Q: The target is an HPt domain-containing protein from Cytophagales, possibly just one domain of it: MQQSLDLTYLKTLMSEDENLVNRFLTIFKTQCPQQLEELRTHLLNEDWASLSTVAHSMKTQFTYLSVESLAAQAIEIETLADEGNTDIISDKIASFEKGCRSLLASVP

The starting binder is a nanobody: QVQLQESGGGLVQAGGSLRLSCKASGITLDDYMFTWYRQAPGKERELVALIVNEGLPVTVDSVKGRFTISRDNVQNTVYLEMNNLKPEDTAVYYCNATSAATGAQYWGQGTQVTVSS

Predicted starting complex, target first:
């Protein structure tokens, strides 16, 4: 799936301050890989509550970045962890990680 | 219902420090982006800082290095730590919560910060 980064919503929230948008993106580029490692660690430790918390935070970030496909994947992971439907969560996290890393490569 | 209450404003000399608080009720902080705005007399309201989560605090250039936004999920409170204050920082400071899911916004009543030269 080809993701196009649309910053319109983020710019609106930041009063069209391009420098502020760029700072947000710079911090996001550092934080997102750390969150992916946290997801993997929690998966390996079967810490479903912590996994759900990280997924929730990532959903919120992607919502502000208008990346609806990744936000939806984060919601699914959060829901699976919360509901105890953990049979497929490893495959869902793998797909999510691939999408996140693809997005990260496209962020300036 | 969602309510935001700012506090911590006051009169301070240039070079001084203040810490503003925005206490939220009726929401969990994790579902909202929090923004501090300010409005000086005769000027439009302007964004100063925002925070999406503990790892994504952002400030505008004019306050970078002097202001820090943070949040405390246990206290359900967002903070703005303001250091090395200048007279141009004089304004009413407002807390805003924006829902990630809907874009709905909620505003506090504001707190006055006055920086004397």
């Amino acid at each position: 799936m080809q993701q196009s980064l649309d910053l319109t919503y983020l710019k609106t929230l930041m009063s069209e301050d391009e420098n502020l948008v760029n700072r947000f993106l710079t911090i996001f580029k550092t934080q997102c890989p750390q969150q992916l490692e946290e997801l993997r660690t929690h998966l390996l430790n079967e810490d479903w509550a912590s996994l759900s918390t990280v997924a929730h935070s990532m959903k919120t970030q992607f919502t502000y970045l208008s990346v609806e496909s990744l936000a939806a994947q984060a919601i699914e992971i959060e829901t699976l962890a919360d509901e105890g439907n953990t049979d497929i969560i490893s495959d869902k996290i793998a797909s999510f990680e691939k999408g996140c890393r693809s997005l990260l490569a496209s962020v300036p | 219902q969602v309510q935001l209450q700012e506090s911590g404003g006051g009169l301070v000399q240039a070079g001084g420090s203040l810490r503003l608080s925005c206490k939220a009720s009726g929401i969990t902080l994790d579902d909202y982006m929090f923004t501090w705005y300010r409005q000086a007399p005769g000027k439009e309201r302007e964004l100063v800082a925002l925070i999406v989560n503990e790892g994504l605090p952002v400030t505008v250039d004019s306050v970078k290095g002097r202001f820090t936004i943070s949040r405390d999920n246990v206290q359900n409170t967002v903070y703005l730590e303001m250091n090395n204050l200048k007279p141009e920082d004089t304004a009413v400071y407002y807390c805003n919560a924006t829902s990630a899911a809907t874009g709905a916004q909620y505003w506090g009543q504001g707190t006055q910060v006055t920086v004397s030269s």

Where do they meet?

A: On a mostly helical face of the target. The binder's CDR2 and nearby framework cover target M14, L20, F24, I27 and F28, with polar contacts around the edges, while CDR1 and CDR3 meet at target Y64. Numbering is sequential along each chain, with no antibody scheme. All structures and outcomes here are computed, so experiments might show something different.

Q: Binder M33, in CDR1, rests against target L13 and Y64. I can only afford changes that improve binding. Does M33L qualify?

A: It doesn't; predicted binding is flat. Leucine keeps those contacts and the backbone hydrogen bond to Y64, so either greasy side chain seems to serve.

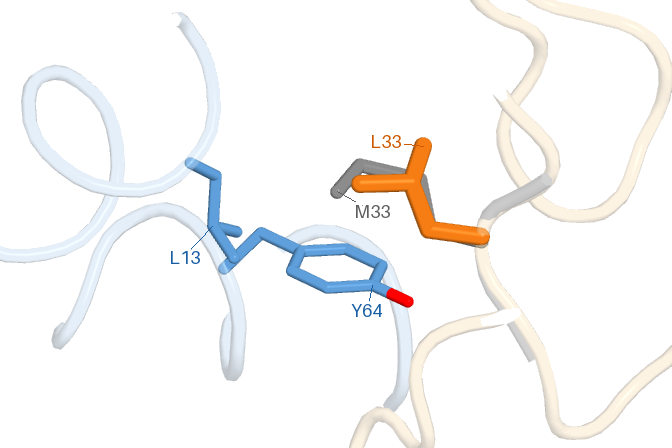
M33L beside target L13 and Y64, with the old side chain gray, the new one orange and target residues blue. These views use one predicted model apiece and draw its polar contacts as dashes; the description keeps to bonds found in a majority of the models.

Q: Binder V58, in CDR2, touches target L20 and F24. Would swapping the parent sequence for V58L improve our hit?

A: No, it's a lateral move in the predictions. Leucine keeps F24 and trades L20 for target R23 and I27, apparently an even exchange.

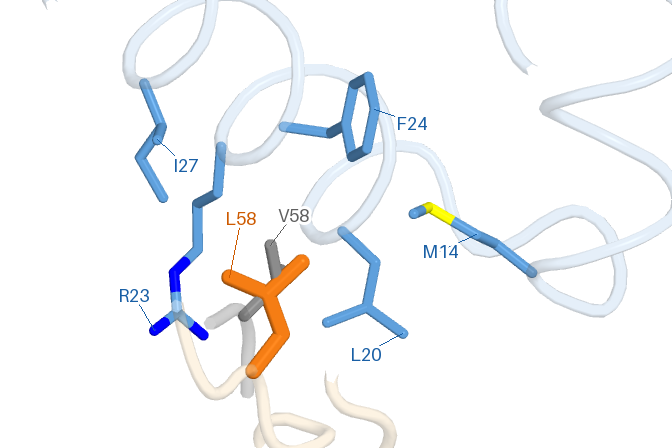
V58L with target M14, L20, R23, F24 and I27.

Q: Binder G55, in CDR2, only grazes target I27 and Q31. True or false: G55K would favor binding.

A: True, with a large predicted gain. Lysine lies along target Q31 and Q35 and forms a salt bridge with E38. Its length and positive charge probably let it use surface that glycine cannot reach. G55K joins the parent sequence.

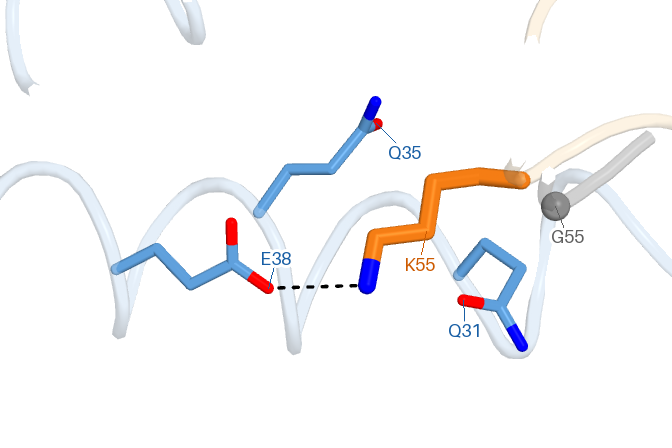
G55K with target Q31, Q35 and E38.

Q: Binder N53, in CDR2, hydrogen-bonds to target S57 and Q61, while A100, in CDR3, contacts target Y64. Is N53I/A100L worth paying for?

A: No, predicted binding drops sharply, and the binder cannot be placed reliably. Isoleucine can't make asparagine's side-chain hydrogen bonds, and leucine may crowd Y64, but either change could be responsible.

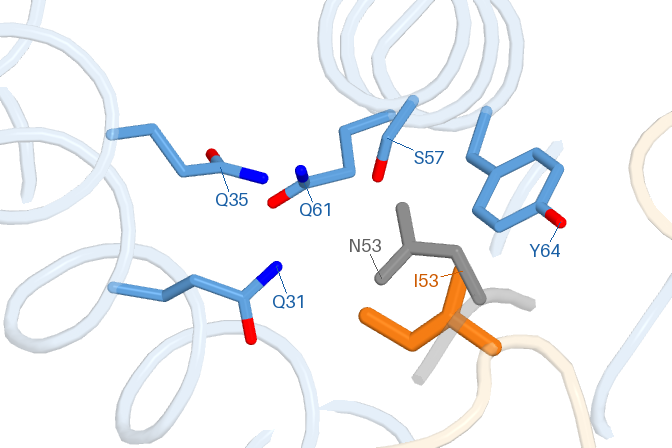
N53I with target Q31, Q35, S57, Q61 and Y64.

Q: Binder V58 now touches target L20, R23 and F24. Would V58F be an upgrade?

A: No, a major predicted setback, with no dependable bound structure. Since valine and leucine both fit, a rigid aromatic ring may be too bulky here.

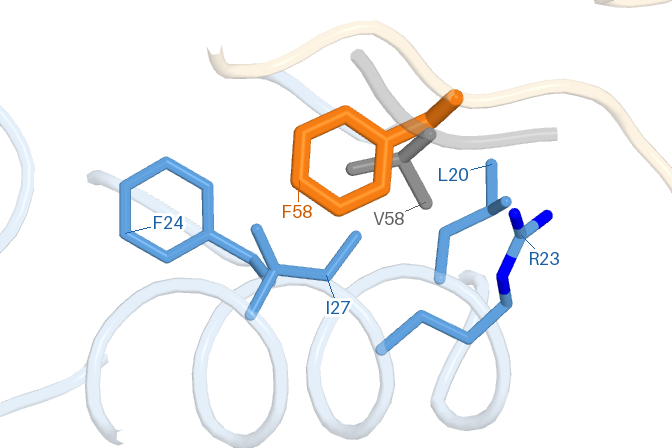
V58F with target L20, R23, F24 and I27.

Q: Binder Y32, in CDR1, just brushes target Y64. True or false: Y32L would help binding.

A: False; predicted binding is essentially unaffected. Leucine is just as marginal a contact, suggesting that this side chain contributes little.

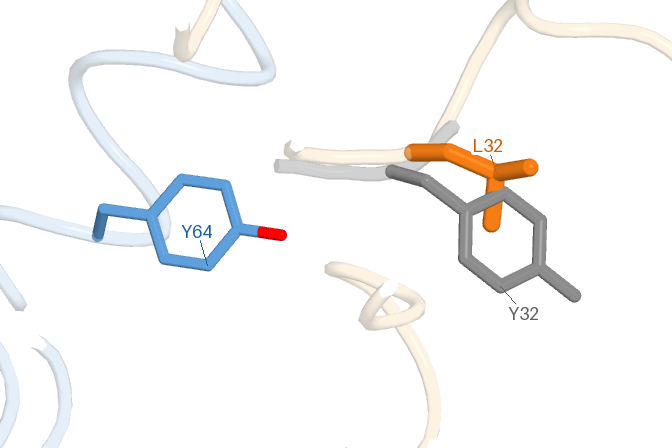
Y32L beside target Y64.

Q: Binder L50, in CDR2, sits against target M14. Does L50F earn a place in my budget?

A: It doesn't; predicted binding goes down. Phenylalanine adds target L20 and F24, but binder L47 loses target M14 and binder V58 loses L20. The ring seems to gain its contacts at its neighbors' expense.

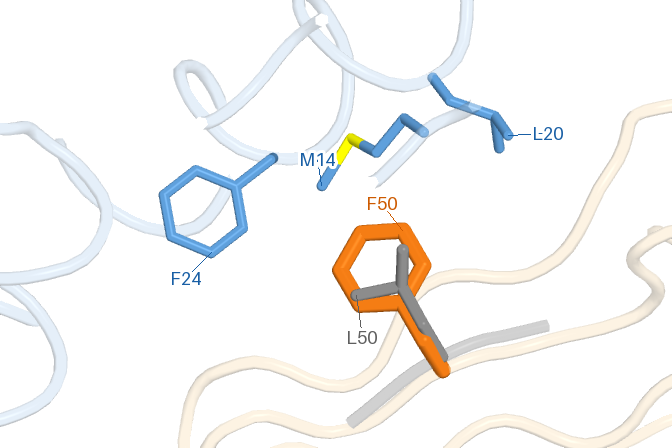
L50F with target M14, L20 and F24.

Q: Binder T98, in CDR3, makes a backbone hydrogen bond to target Y64. Would switching to T98V improve our hit?

A: Yes, a large predicted improvement. Valine keeps that bond and adds contact with target L13, while binder A100 picks up target T60. Replacing a hydroxyl with a methyl probably suits this greasy spot without adding bulk. T98V is carried forward.

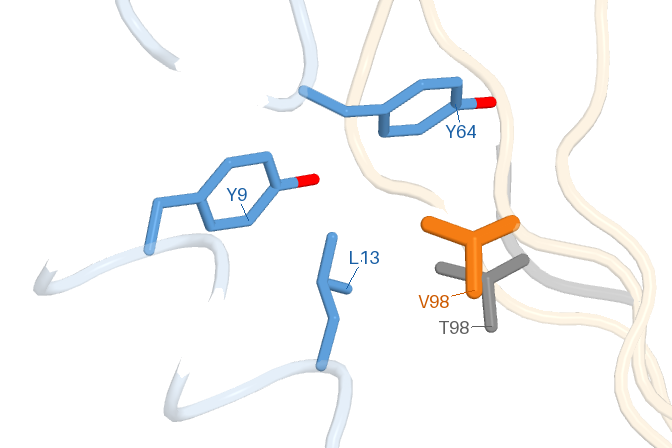
T98V with target Y9, L13 and Y64.

Q: Binder A104, in CDR3, has no lasting contact with the target. True or false: A104R would favor binding.

A: False; it is predicted to weaken binding. Arginine finds no stable partner either, so the contacts don't explain the loss.

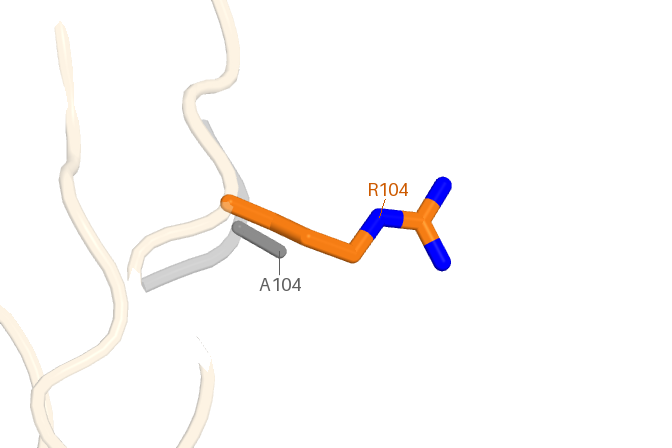
A104R, with no target residue close enough to be drawn.

Q: Binder M33 still touches target L13 and Y64. Does M33L qualify on the current parent sequence?

A: It doesn't; computed binding stays level. Leucine holds Y64 but this time loses L13, at no evident cost.

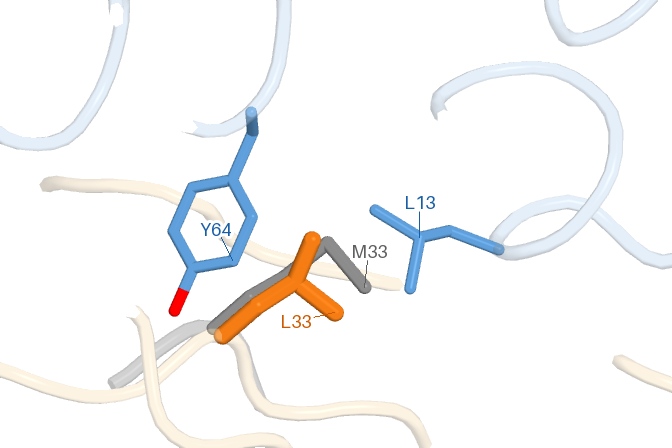
M33L beside target L13 and Y64.

Q: Binder K55 runs along target Q31 and Q35 and pairs with E38. Would K55S make a better candidate?

A: No, a large predicted setback. Serine touches Q35 but loses Q31 and the salt bridge, which supports the idea that reach and charge matter here.

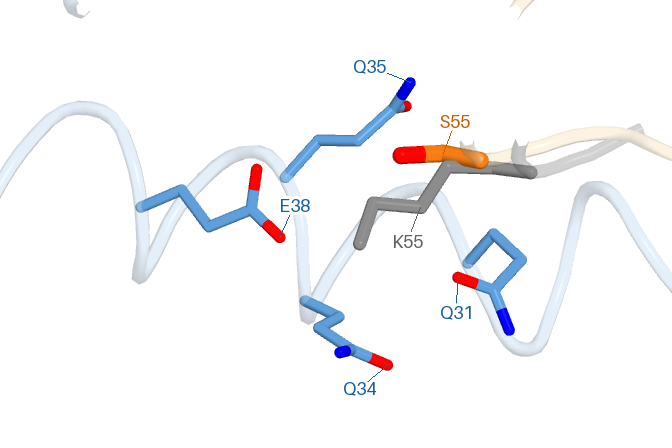
K55S with target Q31, Q34, Q35 and E38.

Q: Binder D30, in CDR1, leans on target H56 and makes a backbone hydrogen bond to it. Binder T59, in CDR2, makes one to target R23. True or false: D30A/T59Q would favor binding.

A: True, predicted binding improves. Both backbone bonds remain, and alanine gives up the packing against H56. The contacts don't explain the gain, and neither change can be credited alone. Both enter the parent sequence.

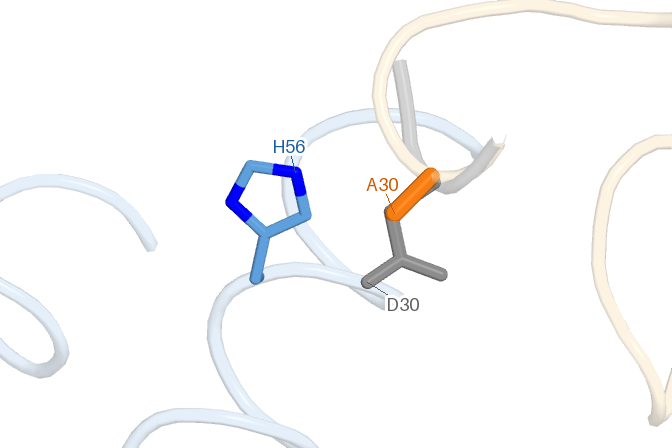
D30A beside target H56.

Q: Binder Q59 holds that backbone bond to target R23. Should I spend on Q59W?

A: No, predicted binding falls steeply. The bond survives, but in the binder's framework V60 loses target L20 and K64 loses R23. The large ring may disturb this edge of the interface.

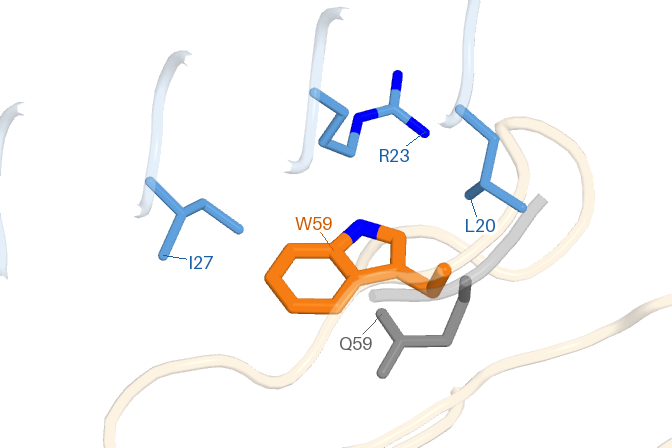
Q59W with target L20, R23 and I27.

Q: Binder L56, in CDR2, nestles among target F24, I27, F28 and Q61, while S99, in CDR3, skims target Y64. Would L56I/S99L improve on the parent sequence?

A: No, it is predicted to bind far less well. Isoleucine keeps the same partners, and L99 only grazes target Y9. Binder A100 loses target T60 and moves its backbone bond from Y64 to Y9. A shifted CDR3 or isoleucine's different branching could be the cause.

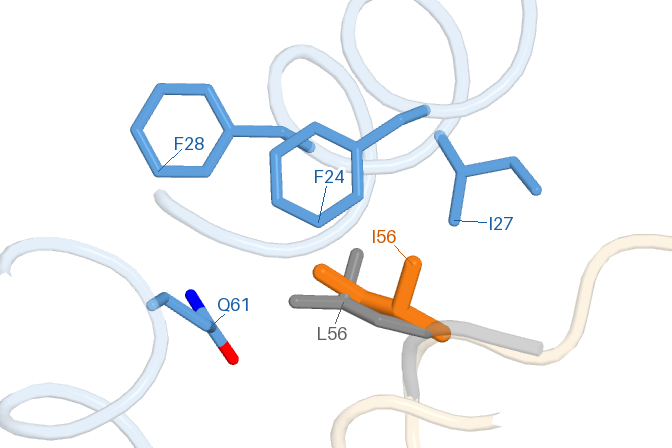
L56I with target F24, I27, F28 and Q61.

Q: Binder L50 contacts target M14, and binder K55 contacts target Q31, Q35 and E38. True or false: L50F/K55S would favor binding.

A: False; the predictions strongly disfavor it. Phenylalanine leaves M14 for target L20, R23, F24 and I27, serine retains only Q31, and binder A30 loses its bond to target H56. Each change hurt alone on an earlier parent sequence, so both may contribute.

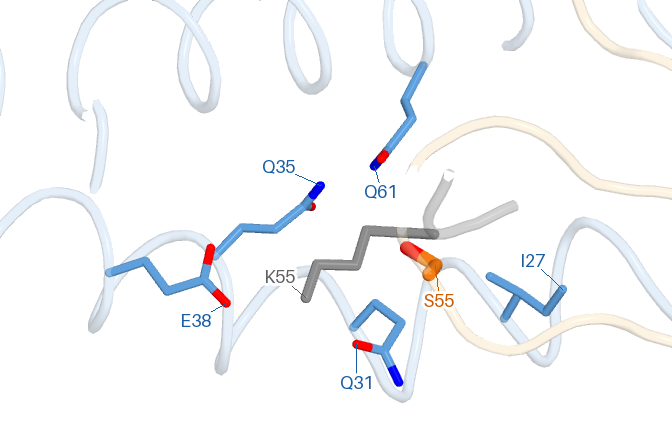
K55S with target I27, Q31, Q35, E38 and Q61.

Q: Binder Y32 remains at the fringe of target Y64. Does Y32A make the cut?

A: It doesn't; predicted binding hardly moves. Alanine also just brushes Y64, and binder N53 loses its bond to the backbone of target S57. The aromatic ring again appears dispensable.

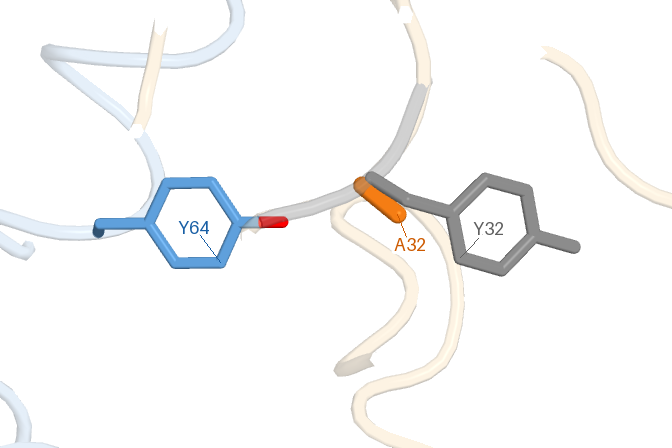
Y32A beside target Y64.

Q: Binder D31, in CDR1, hydrogen-bonds to target H56, and binder L56 sits among target F24, I27, F28 and Q61. Would D31L/L56F be a step up?

A: No, a large predicted step down, with no trustworthy placement of the binder. Leucine cannot supply aspartate's hydrogen bond, and phenylalanine may overfill the hydrophobic patch, but their effects can't be separated.

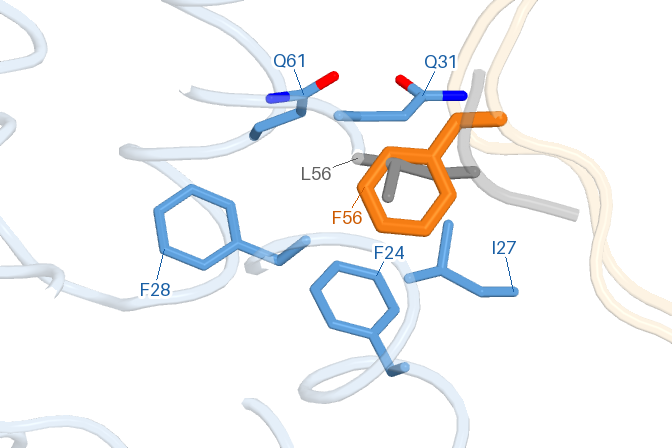
L56F with target F24, I27, F28, Q31 and Q61.

Q: Binder V52, in CDR2, touches target F24, Q61 and Y64, and binder L56 has the same partners as before. True or false: V52P/L56M would favor binding.

A: False; predicted binding is much weaker. Methionine keeps leucine's partners, but proline loses Q61, and binder K55 comes away from target Q31 and Q35. Proline's constrained backbone may reshape CDR2, though methionine could share the blame.

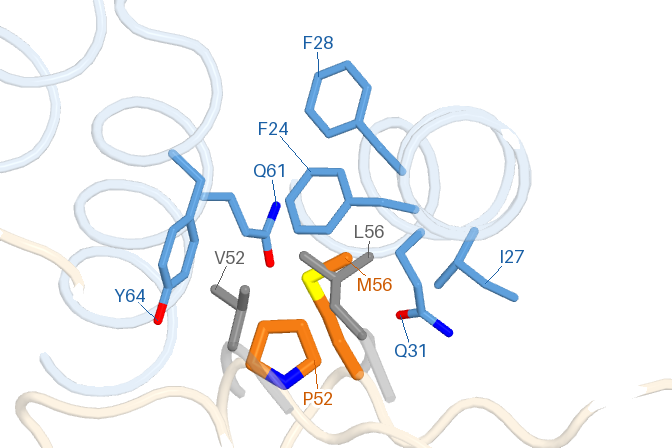
V52P/L56M with target F24, I27, F28, Q31, Q61 and Y64.

Q: Binder V98 touches target L13 and makes a backbone bond to Y64, while binder L56 lies on the patch around target F24. Does L56I/V98F qualify?

A: It doesn't; predicted binding goes far down. Isoleucine keeps the same partners and phenylalanine adds packing with target Y9 and Y64, but binder V52, K55 and A100 lose target Q61, Q35 and T60, respectively. The ring may nudge the binder out of place, though L56I, present in another much weaker candidate, is also suspect.

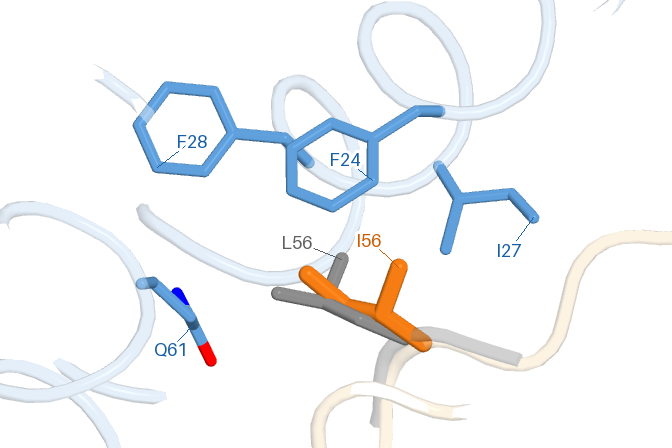
L56I with target F24, I27, F28 and Q61.

Q: Which candidate is best overall?

A: The one carrying D30A/G55K/T59Q/T98V, predicted to bind far better than the start through a confidently modelled interface: QVQLQESGGGLVQAGGSLRLSCKASGITLADYMFTWYRQAPGKERELVALIVNEKLPVQVDSVKGRFTISRDNVQNTVYLEMNNLKPEDTAVYYCNAVSAATGAQYWGQGTQVTVSS

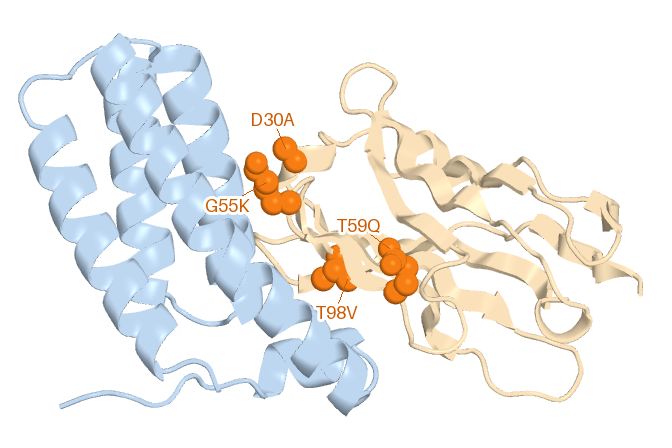
The whole final complex, with the target pale blue, the binder pale orange and side chains that differ from the start as orange spheres.

Q: What does this target want from a binder?

A: The predictions favor modestly sized aliphatic side chains over its hydrophobic face: binder L47 and L50 at target M14, and binder V52, L56 and V58 around target F24. The clearest gains come from a long, positive lysine at binder position 55, reaching target E38, and a compact, nonpolar valine at 98, against target L13.

Around that core, the favored design keeps polar contacts from binder D31 to target H56, binder N53 to target S57 and Q61, and binder D61 to target N19 and R23, though none is tested alone. Binder A30 and Q59 help as a pair, position 32 is tolerant, and 33 accepts methionine or leucine.

The predictions argue against bulky aromatics at binder positions 50, 58 and 59, serine at 55 and arginine at 104. Leucine looks safest at 56, although every replacement comes with another change. Extra contacts from one side chain are a poor guide when its neighbors lose theirs.